Q: What is the target, and where is its site?

A: It is a bacterial toxin of the RelE/ParE family, from a type II toxin-antitoxin system. The site spans two helices and neighbouring strands and loops. All structures and binding effects here come from computation, not experiment.

Q: The target sequence is MSARVRITPEAEADIQEAYVWYQQARRGLGSQFLDVVQGTLSQVAGHPQAFAVVHGGIRRALLLRFPYGIFYVLDGEDVAVLGCFHARRDPTVWKVRGQRYTET

The starting antibody Fv is VH: QVQLKQSGPGLVQPSQSLSITCTVSGFSLLMASIHWVRQSPGKGLEWLGVIFNKGDAEYNTPFTSRLSINKDNSKSQVFFKMNSLQSNDTAIYYCARTFFYELGELSYWGQGTLVTVSA VL: DILLTQSPVILSVSPGERVSFSCRASQSVRNYVHWYQQRTNGSPRLLIKYASQLASGIPSRFSGSGSGTDFTLSINSVESEDIADYYCQQDYKSPLTFGAGTKLELK

Folding the sequences together gives this model.
């Protein structure tokens, strides 16, 4: 069946930061962003290996309609979401999180 | 910082209703599910139900007929109402939070509301 | 409902000793077990999530292990502030269920 998705504290903060930014830009836009995040997480849960590896086991699922990606790793039967970043963000940020996650 | 603060009555007469408000700060209720758990000497920690980020609720089977959980996202408030209280409903009632995609990892808890149902 | 059985009911130890808490599930819950500490007059506090992951802000003397039906919480060197009740909880299936708890006390 579908994989259980776990959200790291860093990924939770990323999603909250983006939500606040979009909601301040236009009322209701933050809620649309969260709907797309939730839909993307559901796709990852159903098909954890369907999204491309972008570095060292880290996979990226791009959001529809928003210039963000969900960055995650496979962790046994589960998925660990490492972050949610703008597509033009410096990759060093999510690469470091991937390293830290494996070391814990 | 993430906080859940509870208000509501301490002493309730038999057959009366219990109402508790959980006011949250440091996060949006659109990004969270809020669970309700009570603790009593006889039954320990008992899960009562949850209201999800989208506003739908799920209740533990014994409570479906008398428990209602609602929220107001704009006020950052979750409302717990349970009807027809009896003495065995005496317990400490907690609200607790998960991130909206998690199921029951209860990372933050309110301070608890002691509810005593007089005999 | 999934029954969680904690043992023993009470653990009495001296400061500095290692202690382990047992939680057994009535059916497999994979690694979907969380552990909570509750001090007298306090709210539950998340210690360990998903059987073995240390929660944010929790001292490294706490650890968890197990999968399936058998789970263990350990404190490798008990401190006086660790005097509390300890509960396991599963979120593999609704309804969420908790163990009856294990009380940790000092000799």
């Amino acid at each position: 069946m579908s994989a259980r998705v776990r959200i790291t504290p860093e990924a939770e903060a990323d999603i909250q930061e983006a939500y606040v930014w979009y909601q301040q830009a236009r009322r209701g836009l933050g809620s649309q962003f969260l709907d797309v995040v939730q839909g993307t997480l559901s796709q990852v849960a159903g098909h954890p290996q369907a999204f491309a590896v972008v570095h060292g086991g880290i996979r990226r699922a791009l959001l529809l309609r928003f210039p963000y990606g969900i960055f995650y790793v496979l962790d046994g039967e589960d998925v660990a979401v490492l972050g949610c970043f703008h597509a033009r963000r410096d990759p060093t940020v999510w690469k470091v999180r991937g390293q830290r996650y494996t070391e814990t | 910082q993430v906080q859940l603060k509870q208000s509501g009555p301490g002493l309730v007469q038999p057959s009366q209703s219990l109402s508790i408000t959980c006011t949250v700060s440091g996060f949006s209720l659109l990004m969270a599910s809020i669970h309700w758990v009570r603790q009593s000497p006889g039954k320990g920690l008992e899960w009562l139900g949850v209201i999800f980020n989208k506003g739908d609720a799920e209740y533990n089977t014994p409570f479906t007929s008398r428990l209602s959980i609602n929220k107001d996202n704009s006020k950052s408030q979750v409302f717990f109402k349970m009807n027809s209280l009896q003495s065995n409903d005496t317990a400490i009632y907690y609200c607790a939070r998960t991130f909206f995609y998690e199921l029951g990892e209860l990372s933050y808890w309110g301070q608890g509301t002691l509810v005593t149902v007089s005999a | 409902d999934i029954l969680l059985t904690q043992s023993p009911v009470i653990l009495s130890v001296s400061p500095g000793e290692r202690v382990s808490f047992s939680c057994r599930a009535s059916q497999s819950v994979r690694n979907y077990v969380h552990w909570y500490q509750q001090r007298t007059n306090g709210s539950p506090r998340l210690l360990i999530k998903y059987a073995s992951q240390l929660a944010s802000g929790i001292p490294s003397r706490f650890s968890g292990s197990g999968s399936g039906t058998d789970f263990t919480l350990s404190i490798n060197s008990v401190e006086s502030e660790d005097i509390a009740d300890y509960y396991c909880q599963q979120d593999y299936k609704s309804p969420l269920t908790f163990g009856a708890g294990t009380k940790l006390e000092l000799k």

How are residues named?

A: HC and LC mark the binder's heavy and light chains, each numbered sequentially. Residues without either label belong to the target.

Q: HC Arg97 forms a salt bridge with Glu12, and HC Phe99 packs against Ile7, Glu12 and Ile15. Is HC Arg97Ser + HC Phe99Leu likely to gain or lose affinity?

A: Likely to lose a great deal, so the start remains the working design. No reliable pose emerges. Serine cannot pair charges and leucine offers less surface, so either could be responsible.

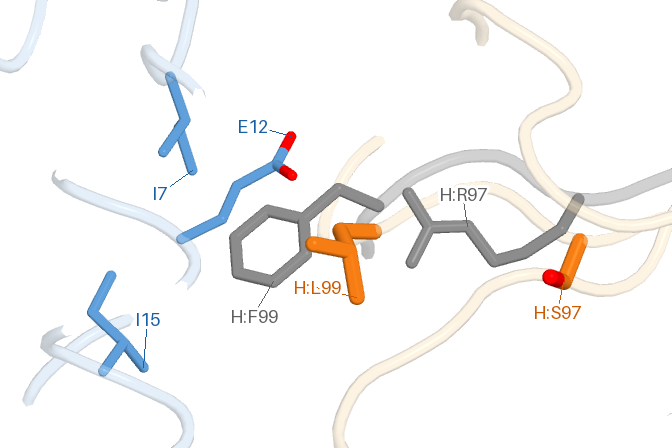
HC Arg97Ser + HC Phe99Leu by Ile7, Glu12 and Ile15, with old side chains gray, new ones orange and target residues blue. Only one of the repeated predictions is pictured each time, with dashes for its possible hydrogen bonds; only those that persist from model to model count as bonds in the text.

Q: HC Leu30 grazes Tyr19, Ser31 and Leu34, while LC Arg30 makes salt bridges to Glu77 and Asp78. Does HC Leu30Met + LC Arg30Tyr weaken the interaction?

A: Yes, severely in the prediction, and the pose is uncertain. Removing the positive charge beside an acidic patch seems the likelier cause.

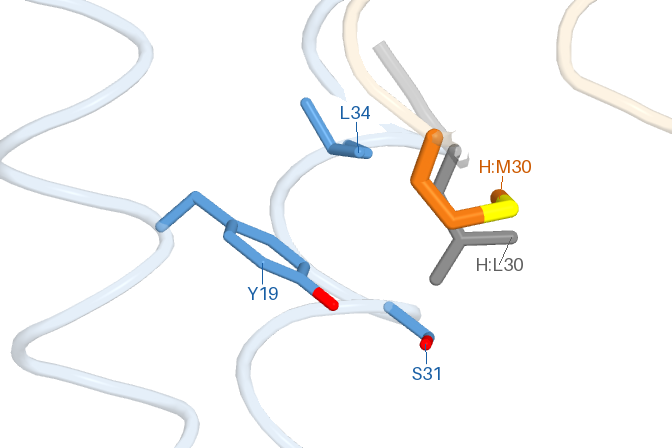
HC Leu30Met near Tyr19, Ser31 and Leu34.

Q: HC Ser28 rests on Tyr19, HC Glu102 contacts Arg6 and hydrogen-bonds to the Ile7 backbone, and LC Asp91 pairs with Arg4. What does HC Ser28Pro + HC Glu102Asp + LC Asp91Ser do to complex formation?

A: It is predicted to be favoured, and this becomes the working design. Proline packs on Gln16 as well as Tyr19, and HC Phe100 picks up Leu34 and Val37. The aspartate only brushes Val5, and the serine Arg4. Better packing on the helices may outweigh the lost polar bonds.

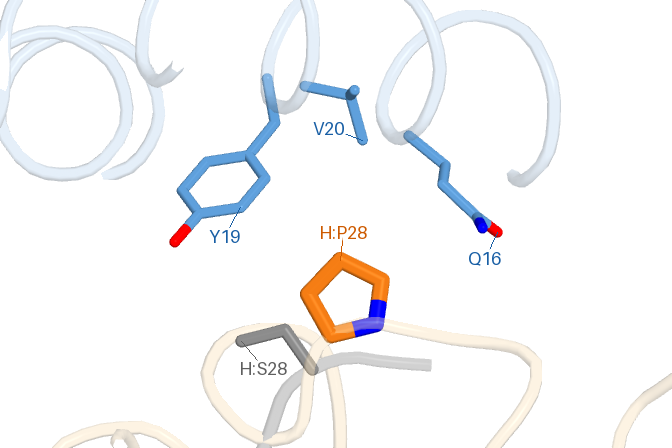
HC Ser28Pro near Gln16, Tyr19 and Val20.

Q: HC Leu30 still grazes the helices, LC Arg30 holds Glu77 and Asp78, and LC Tyr32 packs on Arg4 and hydrogen-bonds to Asp78. Is HC Leu30Thr + LC Arg30Asn + LC Tyr32Lys enhancing, reducing or neutral?

A: Predicted to be strongly affinity-reducing, with no dependable pose. The hold on the acidic patch probably suffers, and lysine may repel Arg4.

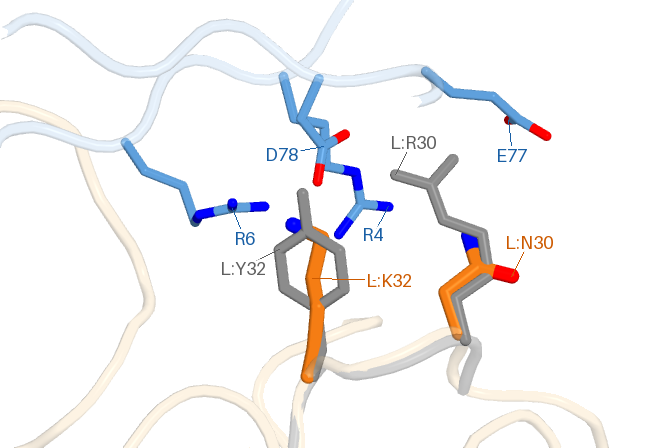
LC Arg30Asn + LC Tyr32Lys, laid onto the earlier pose, by Arg4, Arg6, Glu77 and Asp78.

Q: LC Tyr50 lies against Arg6, and LC Gln53 skims Arg6 and the target's Tyr101. Would LC Tyr50Thr + LC Gln53Trp gain or lose affinity?

A: Likely neither; affinity probably holds, and the working design stays. Threonine contacts Arg4, while tryptophan covers Arg6 and Ala80. One ring may be standing in for the other.

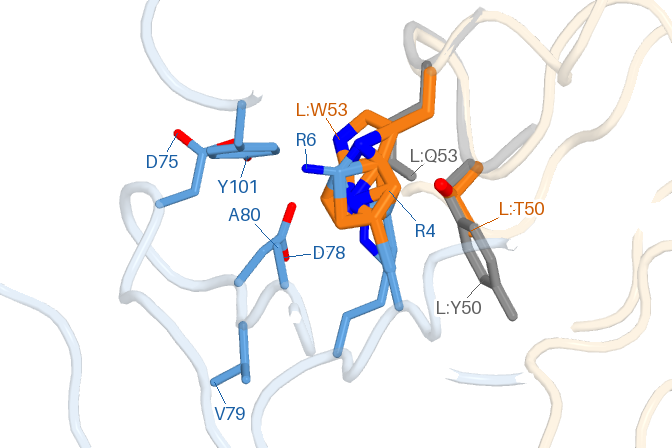
LC Tyr50Thr + LC Gln53Trp near Arg4, Arg6 and Ala80, with the old binder laid onto the new pose.

Q: HC Phe99 sits against Ile7, Glu12 and Ile15, and LC Ser91 lightly touches Arg4. Does HC Phe99Tyr + LC Ser91His weaken the interaction?

A: Yes, it is predicted to. Tyrosine loses Ile15, histidine only grazes Arg4, and HC Phe100 slips off Val37 and Leu41. A hydroxyl may suit this largely nonpolar spot poorly.

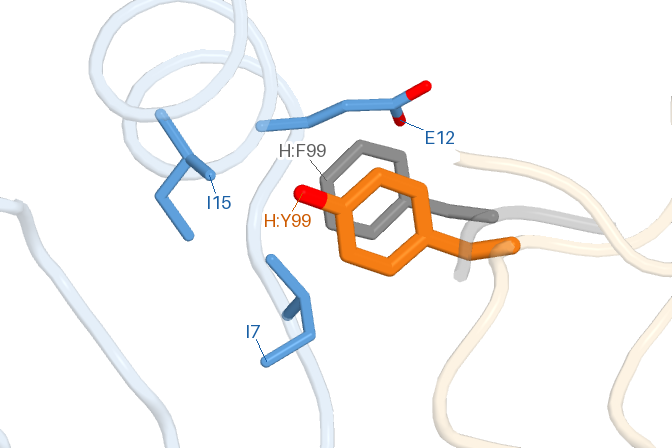
HC Phe99Tyr by Ile7, Glu12 and Ile15.

Q: HC Tyr101 packs on Gln38 and Leu41, LC Gln53 skims Arg6, and LC Tyr92 meets Arg4 through packing and a backbone hydrogen bond. How does HC Tyr101Gly + LC Gln53Glu + LC Tyr92Asn affect complex formation?

A: It is predicted to be disfavoured. Glycine makes no lasting contact, and asparagine keeps only the backbone bond. Glutamate gains a salt bridge to Arg6, apparently too little to replace the rings.

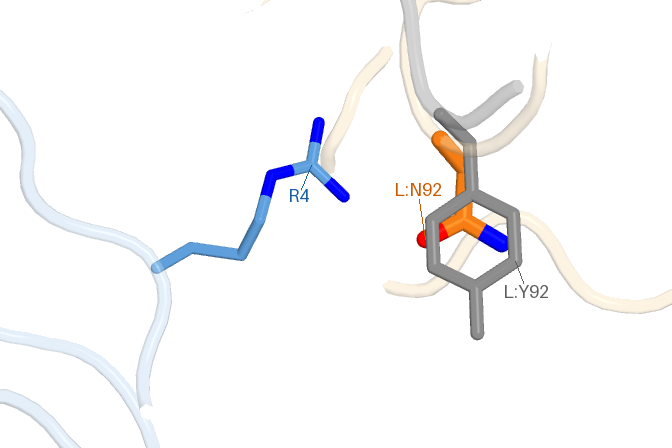
LC Tyr92Asn beside Arg4.

Q: HC Gly26 makes a backbone hydrogen bond to Gln16, and HC Leu30 grazes Tyr19, Ser31 and Leu34. How would you classify HC Gly26Lys + HC Leu30Phe?

A: As affinity-reducing in the model. Phenylalanine packs on Leu34, but the bond to Gln16 goes. Glycine may allow a backbone shape that lysine resists.

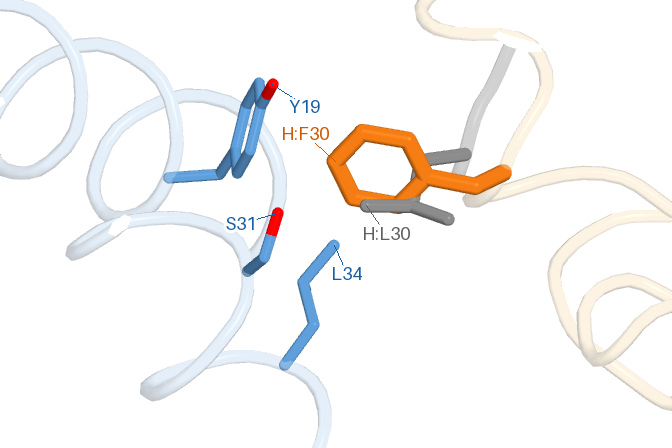
HC Leu30Phe near Tyr19, Ser31 and Leu34.

Q: HC Tyr101 leans on Gln38 and Leu41, and LC Arg30 pairs with Glu77 and Asp78. Is HC Tyr101Arg + LC Arg30Pro likely to gain or lose affinity?

A: Likely to lose heavily. The pose shifts, the new arginine scarcely reaches Gln38, and proline has no stable contact. Two separate anchors appear to fail together.

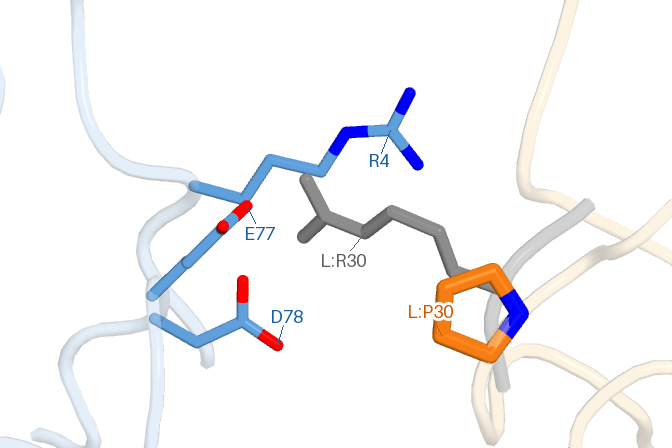
LC Arg30Pro near Arg4, Glu77 and Asp78.

Q: LC Asn31 brushes Arg6 and Asp78, and LC Tyr92 lies against Arg4. Does LC Asn31Lys + LC Tyr92Asp weaken the interaction?

A: Yes, the modelled interaction weakens. Aspartate forms a salt bridge with Arg4, but lysine finds no partner, and HC Asn53 loses its hydrogen bond to Gln38. The new charge pair seemingly fails to cover the losses.

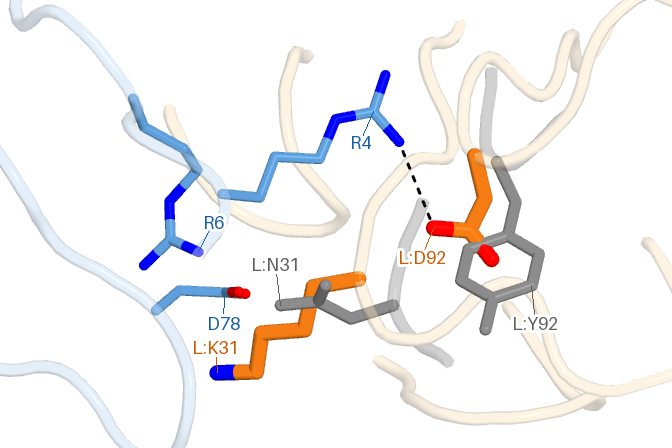
LC Asn31Lys + LC Tyr92Asp by Arg4, Arg6 and Asp78.

Q: LC Tyr32 touches Arg4 and Asp78, and LC Tyr50 touches Arg6. What is the outlook for the complex with LC Tyr32Ile + LC Tyr50Arg?

A: Formation is predicted to be strongly disfavoured, and no pose can be trusted. Isoleucine cannot hydrogen-bond to Asp78, and arginine would probably face a like charge at Arg6.

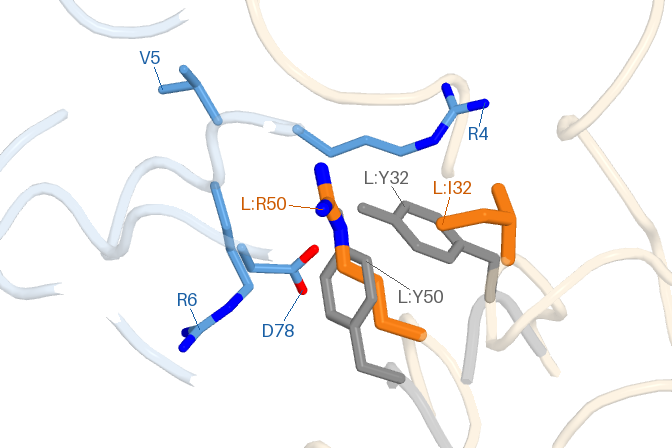
LC Tyr32Ile + LC Tyr50Arg near Arg4, Val5, Arg6 and Asp78.

Q: HC Met31 packs among Ile15, Gln16, Tyr19 and Leu34, LC Tyr32 contacts Arg4 and Asp78, and the framework's LC Lys49 grazes Pro9. Where does HC Met31Tyr + LC Tyr32Gln + LC Lys49Leu fall?

A: It is predicted to reduce affinity. In a shifted pose, tyrosine hydrogen-bonds to Asp35 and the Ser31 backbone, glutamine bonds to Arg4 and Asp78, and leucine packs on Pro9. The tyrosine may be too bulky for methionine's niche.

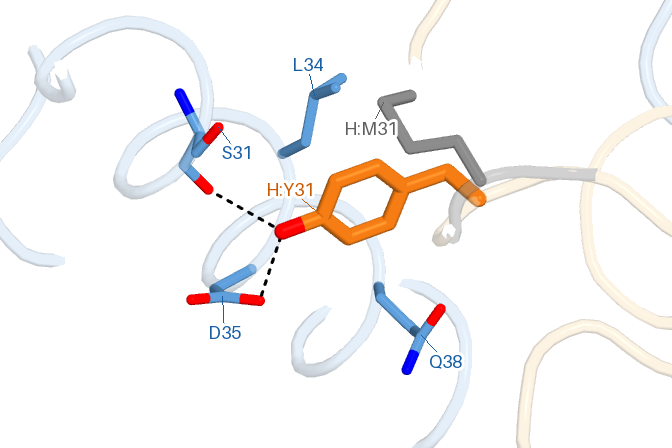
HC Met31Tyr near Ser31, Leu34, Asp35 and Gln38, with the old binder laid onto the new pose.

Q: HC Leu30 grazes the helices, HC Asn53 hydrogen-bonds to Gln38, and HC Phe99 covers Ile7, Glu12 and Ile15. Would HC Leu30Phe + HC Asn53Asp + HC Phe99Met gain or lose affinity?

A: A large loss is likely, and the pose is unresolved. Losing the ring at HC position 99 is one plausible cause, though each change also appears at a position where another candidate fares poorly.

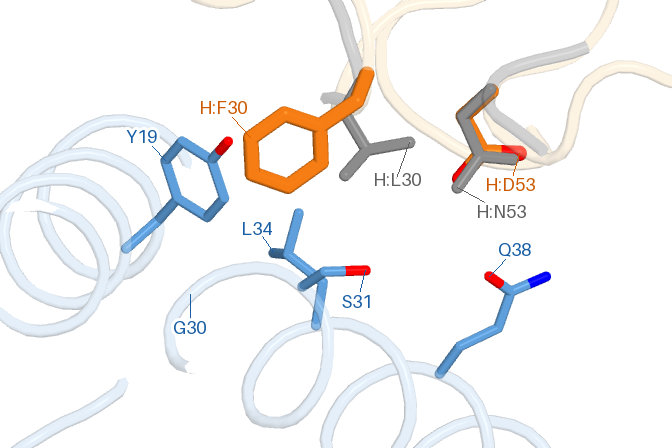
HC Leu30Phe + HC Asn53Asp, laid onto the earlier pose, near Tyr19, Ser31, Leu34 and Gln38.

Q: HC Arg97 pairs with Glu12, and LC Tyr92 contacts Arg4. Does HC Arg97Met + LC Tyr92Phe weaken the interaction?

A: Yes, according to the prediction. Phenylalanine preserves the packing and backbone bond at Arg4, whereas methionine loses touch with the target. That points to the missing salt bridge.

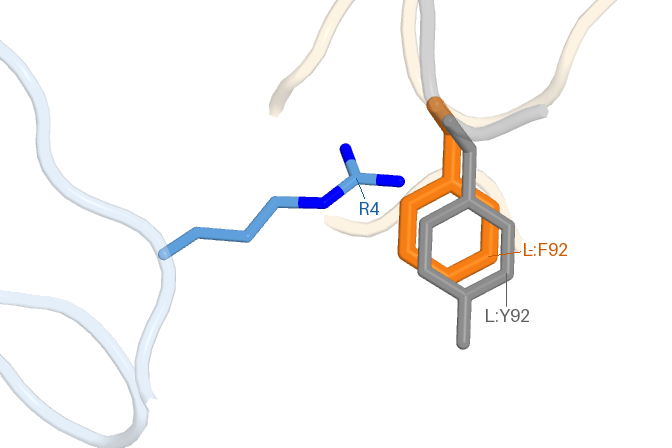
LC Tyr92Phe beside Arg4.

Q: HC Met31 sits among Ile15, Gln16, Tyr19 and Leu34, and HC Gly104 has no regular contact. What does HC Met31Leu + HC Gly104Asp do to complex formation?

A: It is predicted to be favoured, and both changes enter the working design. Leucine keeps the packing except at Ile15, and aspartate forms a salt bridge with Arg4, although LC Tyr92 stops packing there. Adding a charge pair from an idle position probably helps.

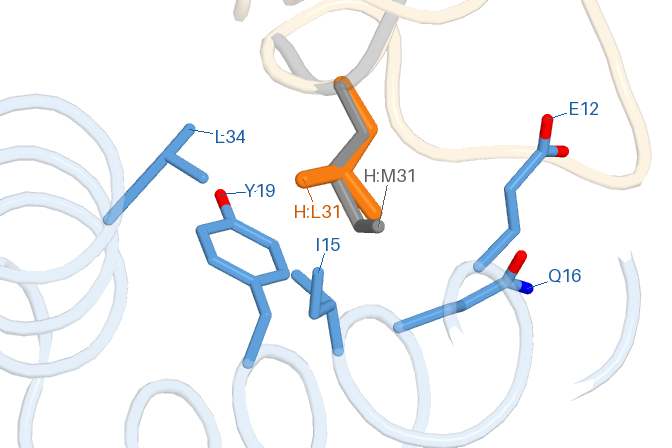
HC Met31Leu near Ile15, Gln16, Tyr19 and Leu34.

Q: HC Leu30 now packs on Tyr19, and HC Glu105 lies close to the like-charged Glu12. How would you classify HC Leu30Glu + HC Glu105Tyr?

A: Affinity-enhancing in the model, so both are carried forward. The new glutamate hydrogen-bonds to Tyr19 and Ser31 and packs on Leu34, while tyrosine just brushes Ile7 and Glu12. New bonds and relief of repulsion could each contribute.

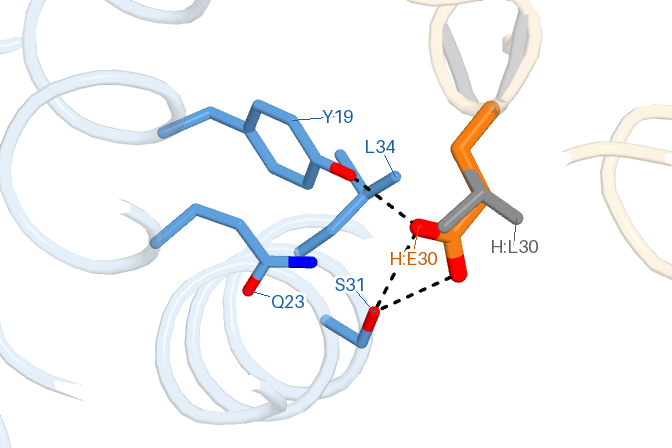
HC Leu30Glu near Tyr19, Gln23, Ser31 and Leu34.

Q: HC Phe99 still covers Ile7, Glu12 and Ile15, and LC Tyr32 packs on Arg4 and hydrogen-bonds to Arg6 and Asp78. Is HC Phe99Leu + LC Tyr32Asn likely to gain or lose affinity?

A: Likely to lose much of it, with no credible pose. The smaller side chains presumably cannot fill the space of the rings.

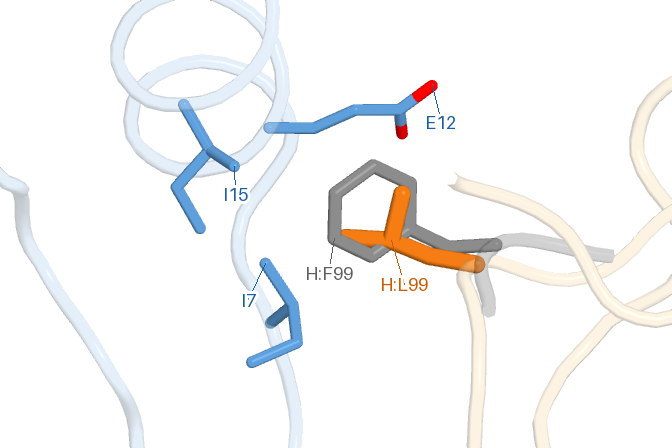
HC Phe99Leu by Ile7, Glu12 and Ile15.

Q: HC Asn53 now grazes Gln38, LC Tyr50 packs on Arg6, and LC Ser91 makes a backbone hydrogen bond to Arg4. Does HC Asn53Asp + LC Tyr50Lys + LC Ser91Ala weaken the interaction?

A: Yes, sharply in the prediction. Aspartate bonds to Gln38 and alanine keeps the backbone bond, but lysine puts positive charge beside Arg6, a likely penalty. HC Tyr101 also loses its hold on Gln38 and the Ser42 backbone.

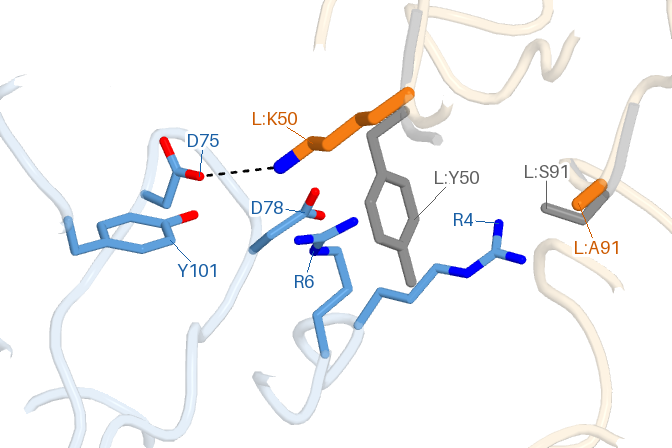
LC Tyr50Lys + LC Ser91Ala near Arg4, Arg6 and Asp78.

Q: Which design comes out best overall?

A: The one with HC Ser28Pro + HC Leu30Glu + HC Met31Leu + HC Glu102Asp + HC Gly104Asp + HC Glu105Tyr + LC Asp91Ser. It is predicted to bind far better than the start, with a confidently modelled interface.

Its sequence is VH: QVQLKQSGPGLVQPSQSLSITCTVSGFPLELASIHWVRQSPGKGLEWLGVIFNKGDAEYNTPFTSRLSINKDNSKSQVFFKMNSLQSNDTAIYYCARTFFYDLDYLSYWGQGTLVTVSA VL: DILLTQSPVILSVSPGERVSFSCRASQSVRNYVHWYQQRTNGSPRLLIKYASQLASGIPSRFSGSGSGTDFTLSINSVESEDIADYYCQQSYKSPLTFGAGTKLELK

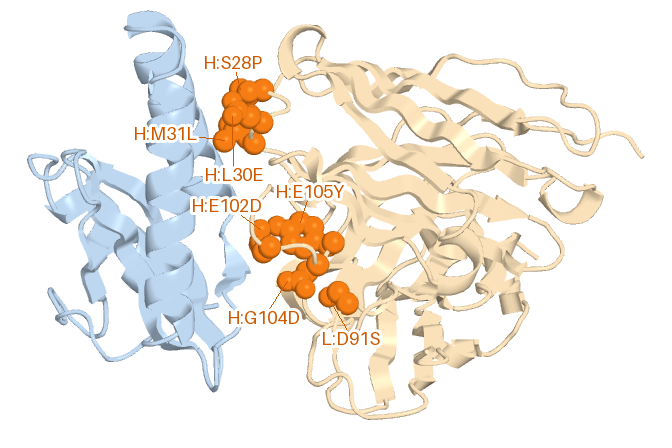
The final complex, with the target pale blue, the binder pale orange and side chains that differ from the start as orange spheres.

Q: What does this target want from a binder?

A: On the helices, the predictions favour compact nonpolar residues at HC 28 and 31 against Gln16 and Tyr19, with glutamate at HC 30 bonding to Tyr19 and Ser31. They favour an aromatic core: HC Phe99 on Ile7 and Ile15, HC Phe100 on Leu34 and Gln38, and HC Tyr101 on Gln38, Leu41 and Ser42. Around it, charges are best matched, with HC Arg97 at Glu12, HC Asp104 at Arg4 and LC Arg30 at Glu77 and Asp78. LC Tyr32 and LC Tyr50 lay rings against Arg4 and Arg6.

Since changes come in groups, individual credit remains an inference. Still, the predictions argue against replacing HC Phe99, HC Tyr101 or LC Tyr32, removing HC Arg97 or LC Arg30, or putting positive charge at LC 50 beside Arg6.